Student: What are we starting from?

The target is chorismate mutase from Alphaproteobacteria: MVVKCLNLGEVRDNIDRLDRQIVPLLAERAGYVRQAAGFKQTKAAVVDQARIEAIVLKVRHMAMEESCDPDVIERIYRSMIDAFIIFESKEWMHIHDAKE

The starting design is an 81-residue minibinder: SSMSEEEKEAYARRAEEILKEITGKTAEEILKDPELSAVLYMIKVVGMRYGIDFDEIEAWLRENPGASAEEIIEALERMAQ

The two are predicted to dock like this:
Amino acid sequence: MVVKCLNLGEVRDNIDRLDRQIVPLLAERAGYVRQAAGFKQTKAAVVDQARIEAIVLKVRHMAMEESCDPDVIERIYRSMIDAFIIFESKEWMHIHDAKE
Amino acid sequence: SSMSEEEKEAYARRAEEILKEITGKTAEEILKDPELSAVLYMIKVVGMRYGIDFDEIEAWLRENPGASAEEIIEALERMAQ
């Protein structure tokens, strides 16, 4: 739950604490994105637009349940997903070239 | 990326227009094609993220009109290095 801070320093301390939780979760997500590349038969399949839109719809609902602006969460998730697509495309090459 | 929203929009429009020109397909046909829609998406994402000059992408596509989706995506990744 969000606590009431006395000053900007306390706000920043709480944000830093949250960042220490968020980064490990993103690293774990990257591990599963790497595995997903291994299951895809073509490089073009890395871009699964139906899946992207399904994720966005889901995280918008989660944002509303948390009383957070769903537009903010969507913008964050789309940028994150695009970064992971670039990562996955490169991982796809490593995985499938090594299997020759 | 330091691109404004207007610059990103113009970039995206150029990507759609060059693919329409190269393939002879409409925007609707491109969006329905799994491979061409992936190419369009990757041009935008890779090009904008790494600040690739669109003229470079356009030149490559014009020089390689029969390139597969995989070849195009690999070329984009090489331009980003």
């Amino acid at each position: 739950m969000v606590v009431k801070c006395l000053n900007l320093g306390e706000v920043r301390d709480n944000i830093d604490r949250l960042d220490r939780q968020i980064v490990p979760l993103l690293a774990e997500r990257a591990g599963y994105v790497r595995q997903a590349a291994g299951f895809k038969q073509t490089k073009a399949a890395v871009v699964d637009q139906a899946r992207i839109e399904a994720i966005v719809l889901k995280v918008r609902h989660m944002a509303m349940e948390e009383s957070c602006d769903p537009d903010v969460i969507e913008r964050i998730y789309r940028s994150m997903i695009d970064a992971f697509i670039i990562f996955e495309s490169k991982e796809w090459m490593h995985i499938h070239d090594a299997k020759e | 990326s330091s691109m404004s929203e207007e610059e990103k929009e113009a970039y995206a429009r150029r990507a759609e227009e060059i693919l329409k020109e190269i393939t002879g397909k409409t925007a609707e046909e491109i969006l329905k094609d799994p491979e061409l829609s992936a190419v369009l998406y990757m041009i935008k994402v890779v090009g904008m993220r790494y600040g690739i000059d669109f003229d470079e992408i356009e030149a490559w596509l014009r020089e390689n009109p029969g390139a597969s989706a995989e070849e195009i995506i690999e070329a984009l990744e090489r331009m980003a290095q």

How does it sit?

Tutor: All structures and binding effects here are computed estimates, with no experimental test behind them. The binder uses two helices. On helix 3, Y41 lies against target V47, Q49, I52 and I85 and hydrogen-bonds to target D82. Binder A38 and M42 meet target V47, while binder V45, R49 and Y50 gather around target I86. On helix 5, E70, I73, E74 and E77 surround target K43.

Student: What do A38I and M42F do in helix 3?

Tutor: The modelled interface deteriorates sharply. Binder A38 originally fits against target A44 and V47, with M42 alongside, but this candidate has no reliable placement. Extra bulk may crowd the patch, though neither mutation is isolated.

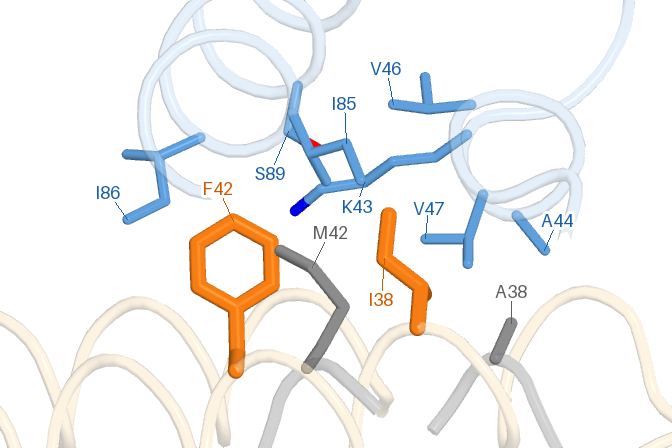
A38I and M42F near target A44 and V47, with old side chains gray, new ones orange and target residues blue. Only one of the repeated predictions is pictured each time, with dashes for its possible hydrogen bonds; the text follows the consensus of the predictions, so the two can differ.

Student: What about Y41I, R49Y, Y50H and E74K?

Tutor: There is a large deterioration, and the pose becomes uncertain. Isoleucine cannot make tyrosine's hydrogen bond to target D82, and the other mutations alter residues touching target I86, K43 and M93. Any could contribute.

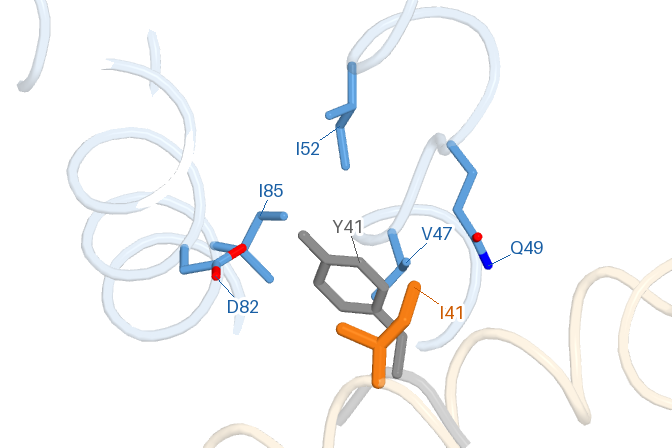
Y41I laid onto the earlier pose, near target V47, I52 and D82.

Student: And Y41F with M42W?

Tutor: The modelled interface deteriorates greatly, leaving no dependable arrangement. Phenylalanine lacks the hydroxyl that bonds to target D82, and tryptophan may be too large beside target V47.

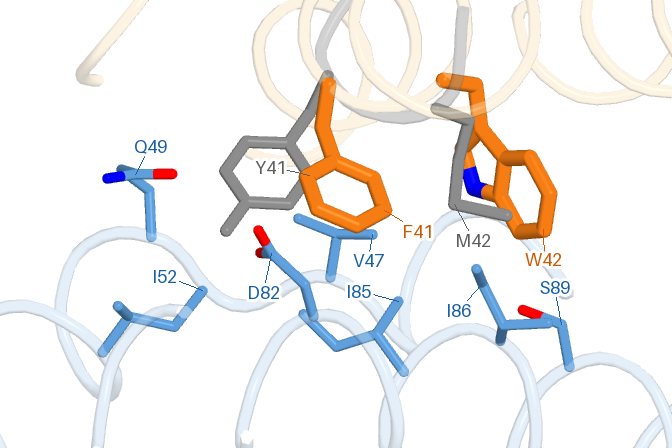
Y41F and M42W near target V47, D82 and I85.

Student: How does E35M fare?

Tutor: It brings a steep deterioration. This helix 3 glutamate only grazes target A44, so the contacts do not explain why the candidate loses a clear pose.

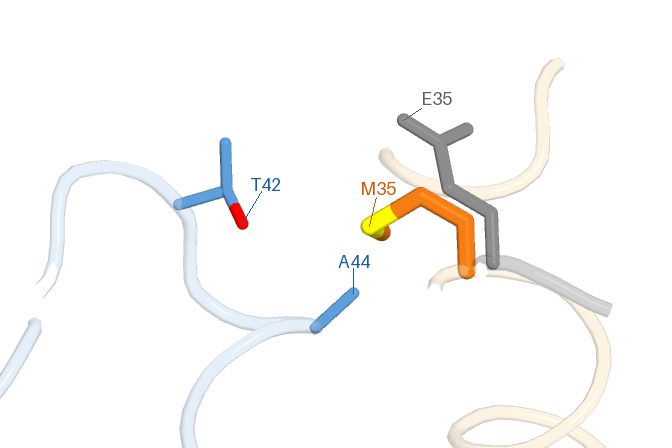
E35M laid onto the earlier pose, beside target T42 and A44.

Student: What happens with Y41H and E77Y?

Tutor: The modelled interface deteriorates severely, and placement is unreliable. Histidine is shorter than tyrosine and may miss target D82, while replacing binder E77 removes a salt bridge to target K43. Their effects cannot be separated here.

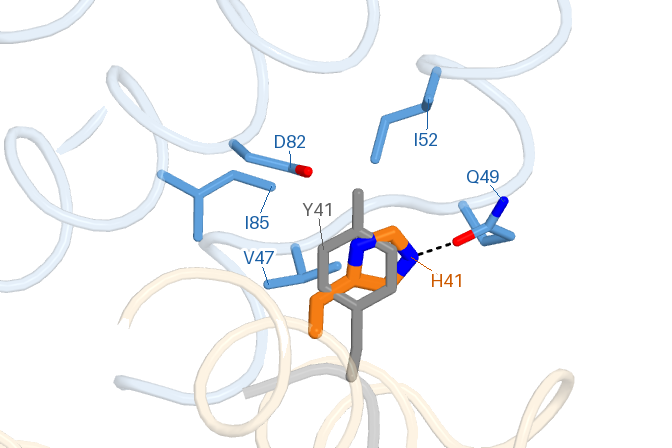
Y41H among target V47, Q49, I52, D82 and I85.

Student: What does E70D do in helix 5?

Tutor: The modelled interface improves, and this becomes the parent sequence, on which further mutations are made and judged. Glutamate rests against target K43 and W92. Aspartate instead contacts target T42 and K43 and hydrogen-bonds to the backbone of K43 and A44. Being one carbon shorter probably positions its carboxylate to accept those bonds. Binder I73 also gains contact with target A44.

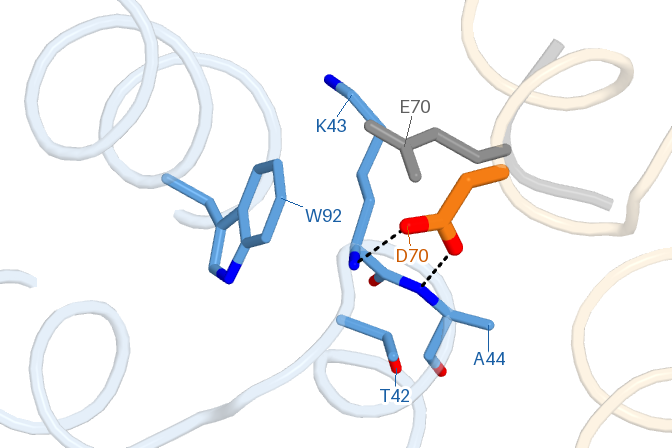
E70D beside target T42, K43, A44 and W92.

Student: And E21D in helix 1?

Tutor: The modelled interface is essentially unchanged. Neither residue keeps contact with the target, and the mutation is not retained.

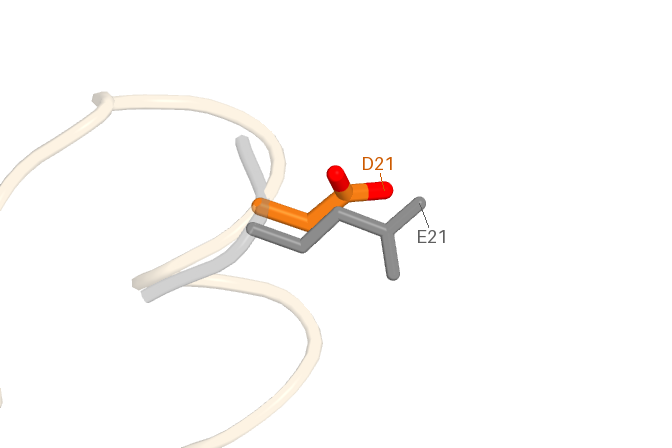
E21D, with no target residue close enough to draw.

Student: What about E29D in helix 2?

Tutor: The result is about level, so the parent sequence stays. Here too, neither acid has a lasting target contact.

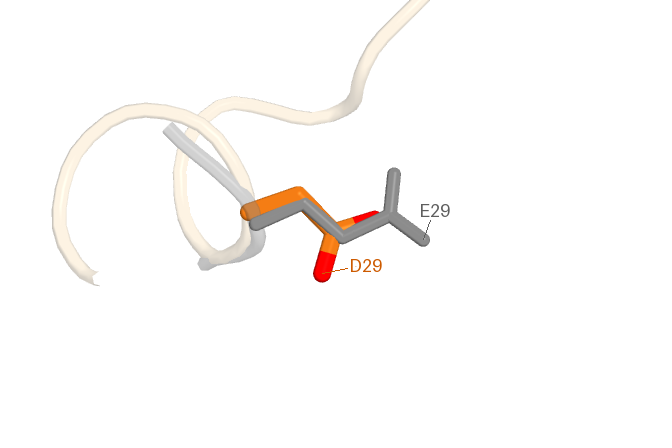
E29D, with no target residue within drawing range.

Student: How do S37L and D70K fare?

Tutor: The modelled interface deteriorates sharply, with no trustworthy pose. Lysine cannot accept aspartate's hydrogen bonds and may repel target K43. Binder S37, which has a backbone hydrogen bond with target Q49, changes too, so the cause is uncertain.

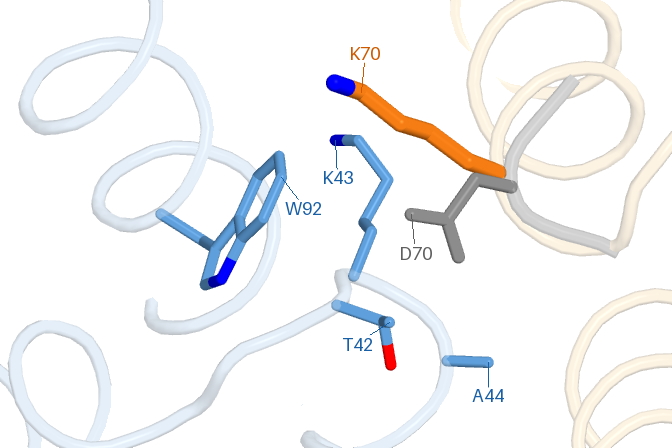
D70K laid onto the earlier pose, near target T42, K43 and A44.

Student: And D70E with E77K?

Tutor: A large deterioration follows, and the binder has no settled position. The first mutation undoes the earlier gain, while the second replaces target K43's salt-bridge partner with a positive charge that may repel it.

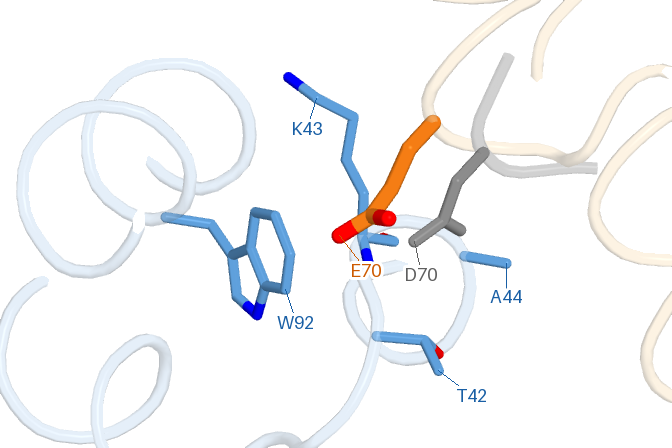
D70E laid onto the earlier pose, near target K43, A44 and W92.

Student: What does I73L do?

Tutor: The modelled interface deteriorates. Both side chains touch target K43 and A44, and binder V46 even gains contact with target I86. Isoleucine's branching may fit better, but the contacts offer no clear explanation.

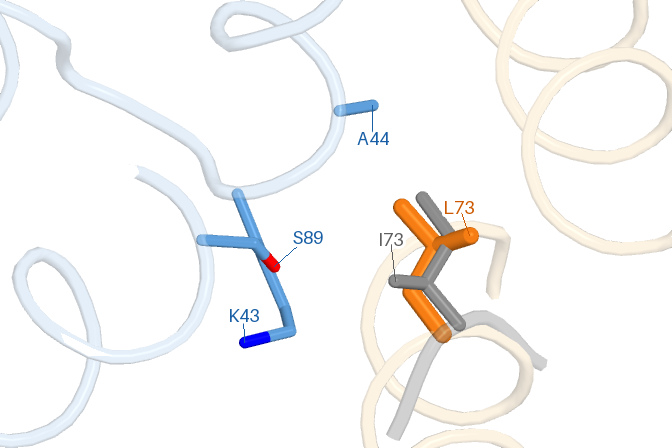
I73L near target K43, A44 and S89.

Student: What about T23L, S37K, V45Y and D70E?

Tutor: This candidate's interface deteriorates greatly and cannot be modelled with confidence. It gives up the aspartate that bonds to the target backbone, and tyrosine may crowd the spot where binder V45 meets target D82 and I86. The other two mutations could also contribute, though binder T23 has no stable target contact.

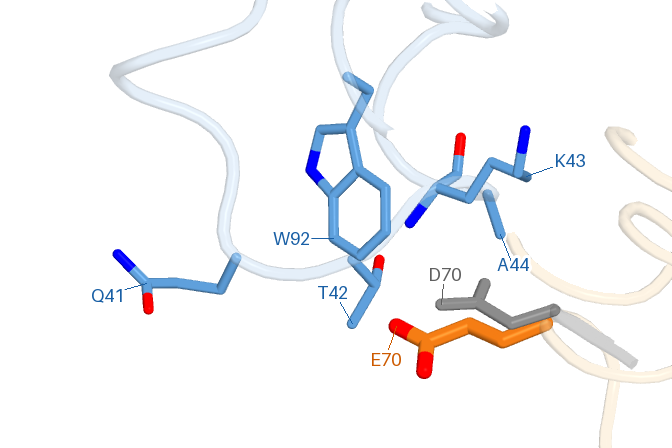
D70E laid onto the earlier pose, beside target T42, K43 and A44.

Student: And Y50I alone?

Tutor: The modelled interface deteriorates heavily. Tyrosine reaches from helix 3 to target I86, whereas isoleucine holds no target contact, suggesting that reach matters. A new salt bridge from binder R49 to target D82 does not compensate.

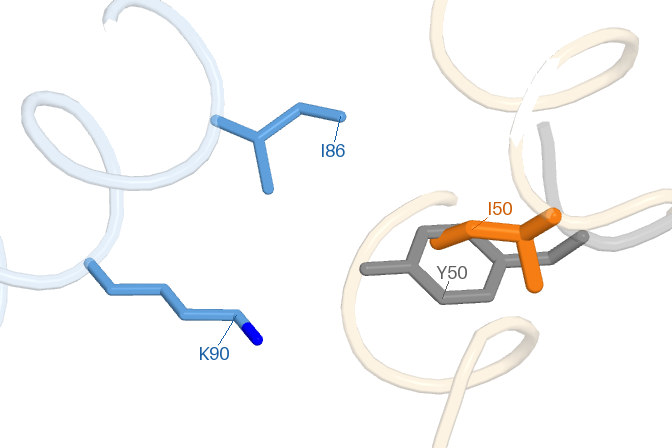
Y50I near target I86 and K90.

Student: What comes of K44R, F54A, E74D and E77Y?

Tutor: The modelled interface improves, and all four enter the parent sequence. Binder R44 forms a salt bridge with target D82, where lysine has no lasting contact. Binder D74 adds a salt bridge to target K43, although it sits near the like charge of target D97. Binder Y77 gives up glutamate's bridge to K43, keeps a hydrogen bond to target S89, and lies against target S89, K90 and M93. Binder position 54 stays out of contact, and binder S37 loses its bond to target Q49.

Perhaps D74 takes over the charge pairing, freeing position 77 for a ring. No single mutation earns the credit, and E77Y also appears in the poor Y41H candidate.

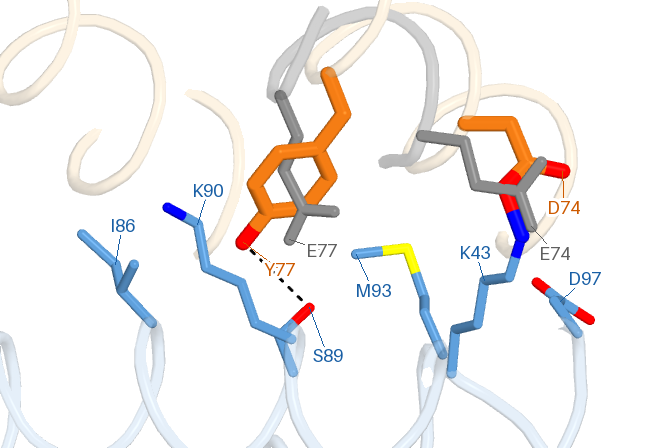
E77Y and E74D near target K43, S89, K90, M93 and D97.

Student: How about M3L, D70E, D74E and Y77A?

Tutor: The modelled interface deteriorates severely, leaving the pose unresolved. Both acids beside target K43 lengthen, possibly misplacing their charges, and alanine cannot supply tyrosine's bond to target S89. Binder M3, in a loop, has no regular target contact to lose.

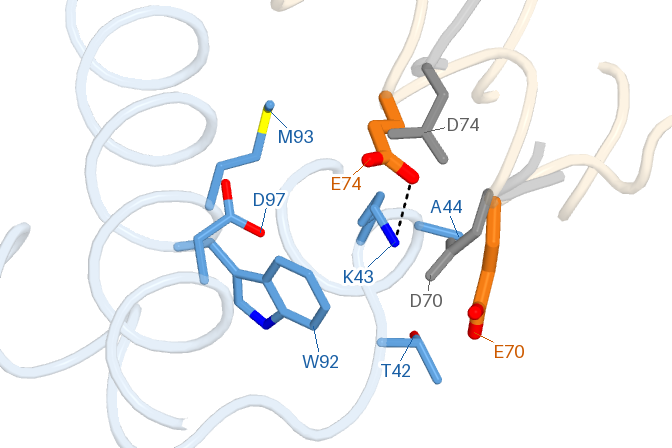
D70E and D74E near target K43, A44 and D97.

Student: What do V46L and M48I do in helix 3?

Tutor: Together they improve the modelled interface, and both join the parent sequence. Binder V46 only brushes target I86, whereas the longer leucine settles against it. Neither residue at binder position 48 holds a target contact, and Y77 loses its packing against target S89. Better hydrophobic coverage of I86 is a plausible reason, but V46L is not isolated.

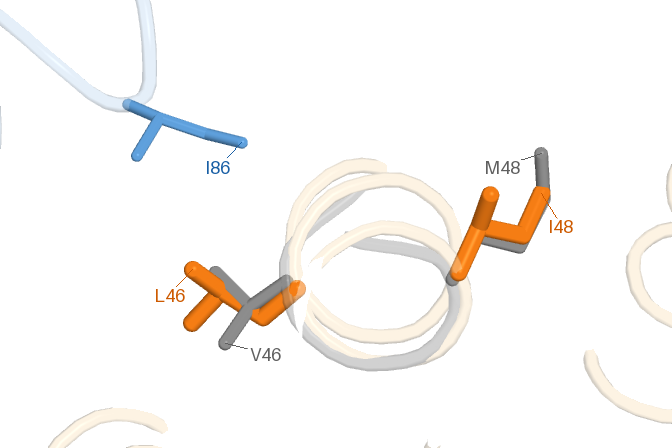
V46L and M48I with target I86.

Student: And Y41D with D74E?

Tutor: The deterioration is large, with no reliable placement. Aspartate removes the ring lying against target V47, I52 and I85 and may repel target D82. Lengthening binder D74 could also disturb its bridge to target K43.

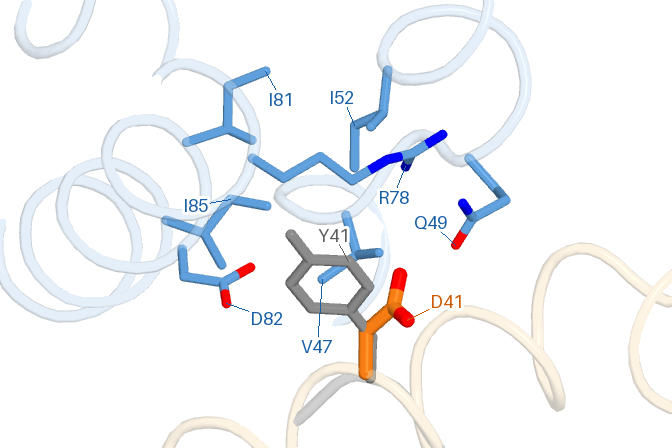
Y41D laid onto the earlier pose, near target V47, I52, D82 and I85.

Student: What about V45K, R49P, D70A and D74E?

Tutor: The modelled interface deteriorates sharply, and no clear pose emerges. Lysine brings charge toward hydrophobic target I86, proline may distort helix 3, and alanine cannot make aspartate's bonds to the target backbone. The acid paired with target K43 also changes, so the blame cannot be assigned.

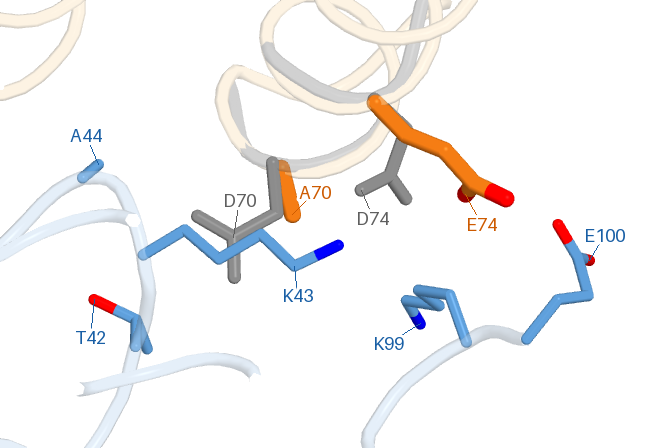
D70A and D74E laid onto the earlier pose, near target T42, K43 and A44.

Student: Which design comes out best overall?

Tutor: The one carrying K44R, V46L, M48I, F54A, E70D, E74D and E77Y: SSMSEEEKEAYARRAEEILKEITGKTAEEILKDPELSAVLYMIRVLGIRYGIDADEIEAWLRENPGASADEIIDALYRMAQ

Its interface is confidently predicted and greatly improved over the start.

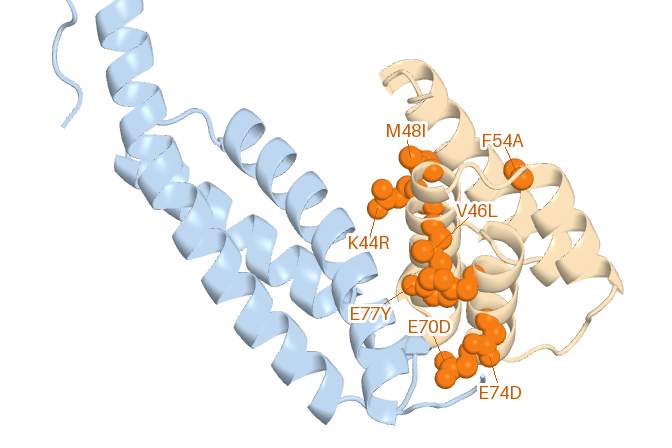
The final complex, with the target pale blue, the binder pale orange and side chains that differ from the start as orange spheres.

Student: So what does this target want from a binder?

Tutor: On binder helix 3, the predictions favor tyrosine at 41, with its ring against target V47, I52 and I85 and its hydroxyl bonded to target D82, which also pairs with binder R44. Small A38 and flexible M42 on the binder cover target V47. Binder V45, L46 and R49 enclose target I86, and binder Y50 now hydrogen-bonds to target K90.

On helix 5, they favor short acids around target K43: D70 for its backbone and D74 for its charge. Isoleucine suits position 73, and tyrosine at 77 reaches target S89 and M93. Single mutations support binder D70, I73 and Y50, and also E35 for unclear reasons, while the other preferences come from combined changes.

The predictions argue against replacing binder Y41, adding bulk at 38, 42 or 45, lengthening the two aspartates, or placing positive charges beside target K43.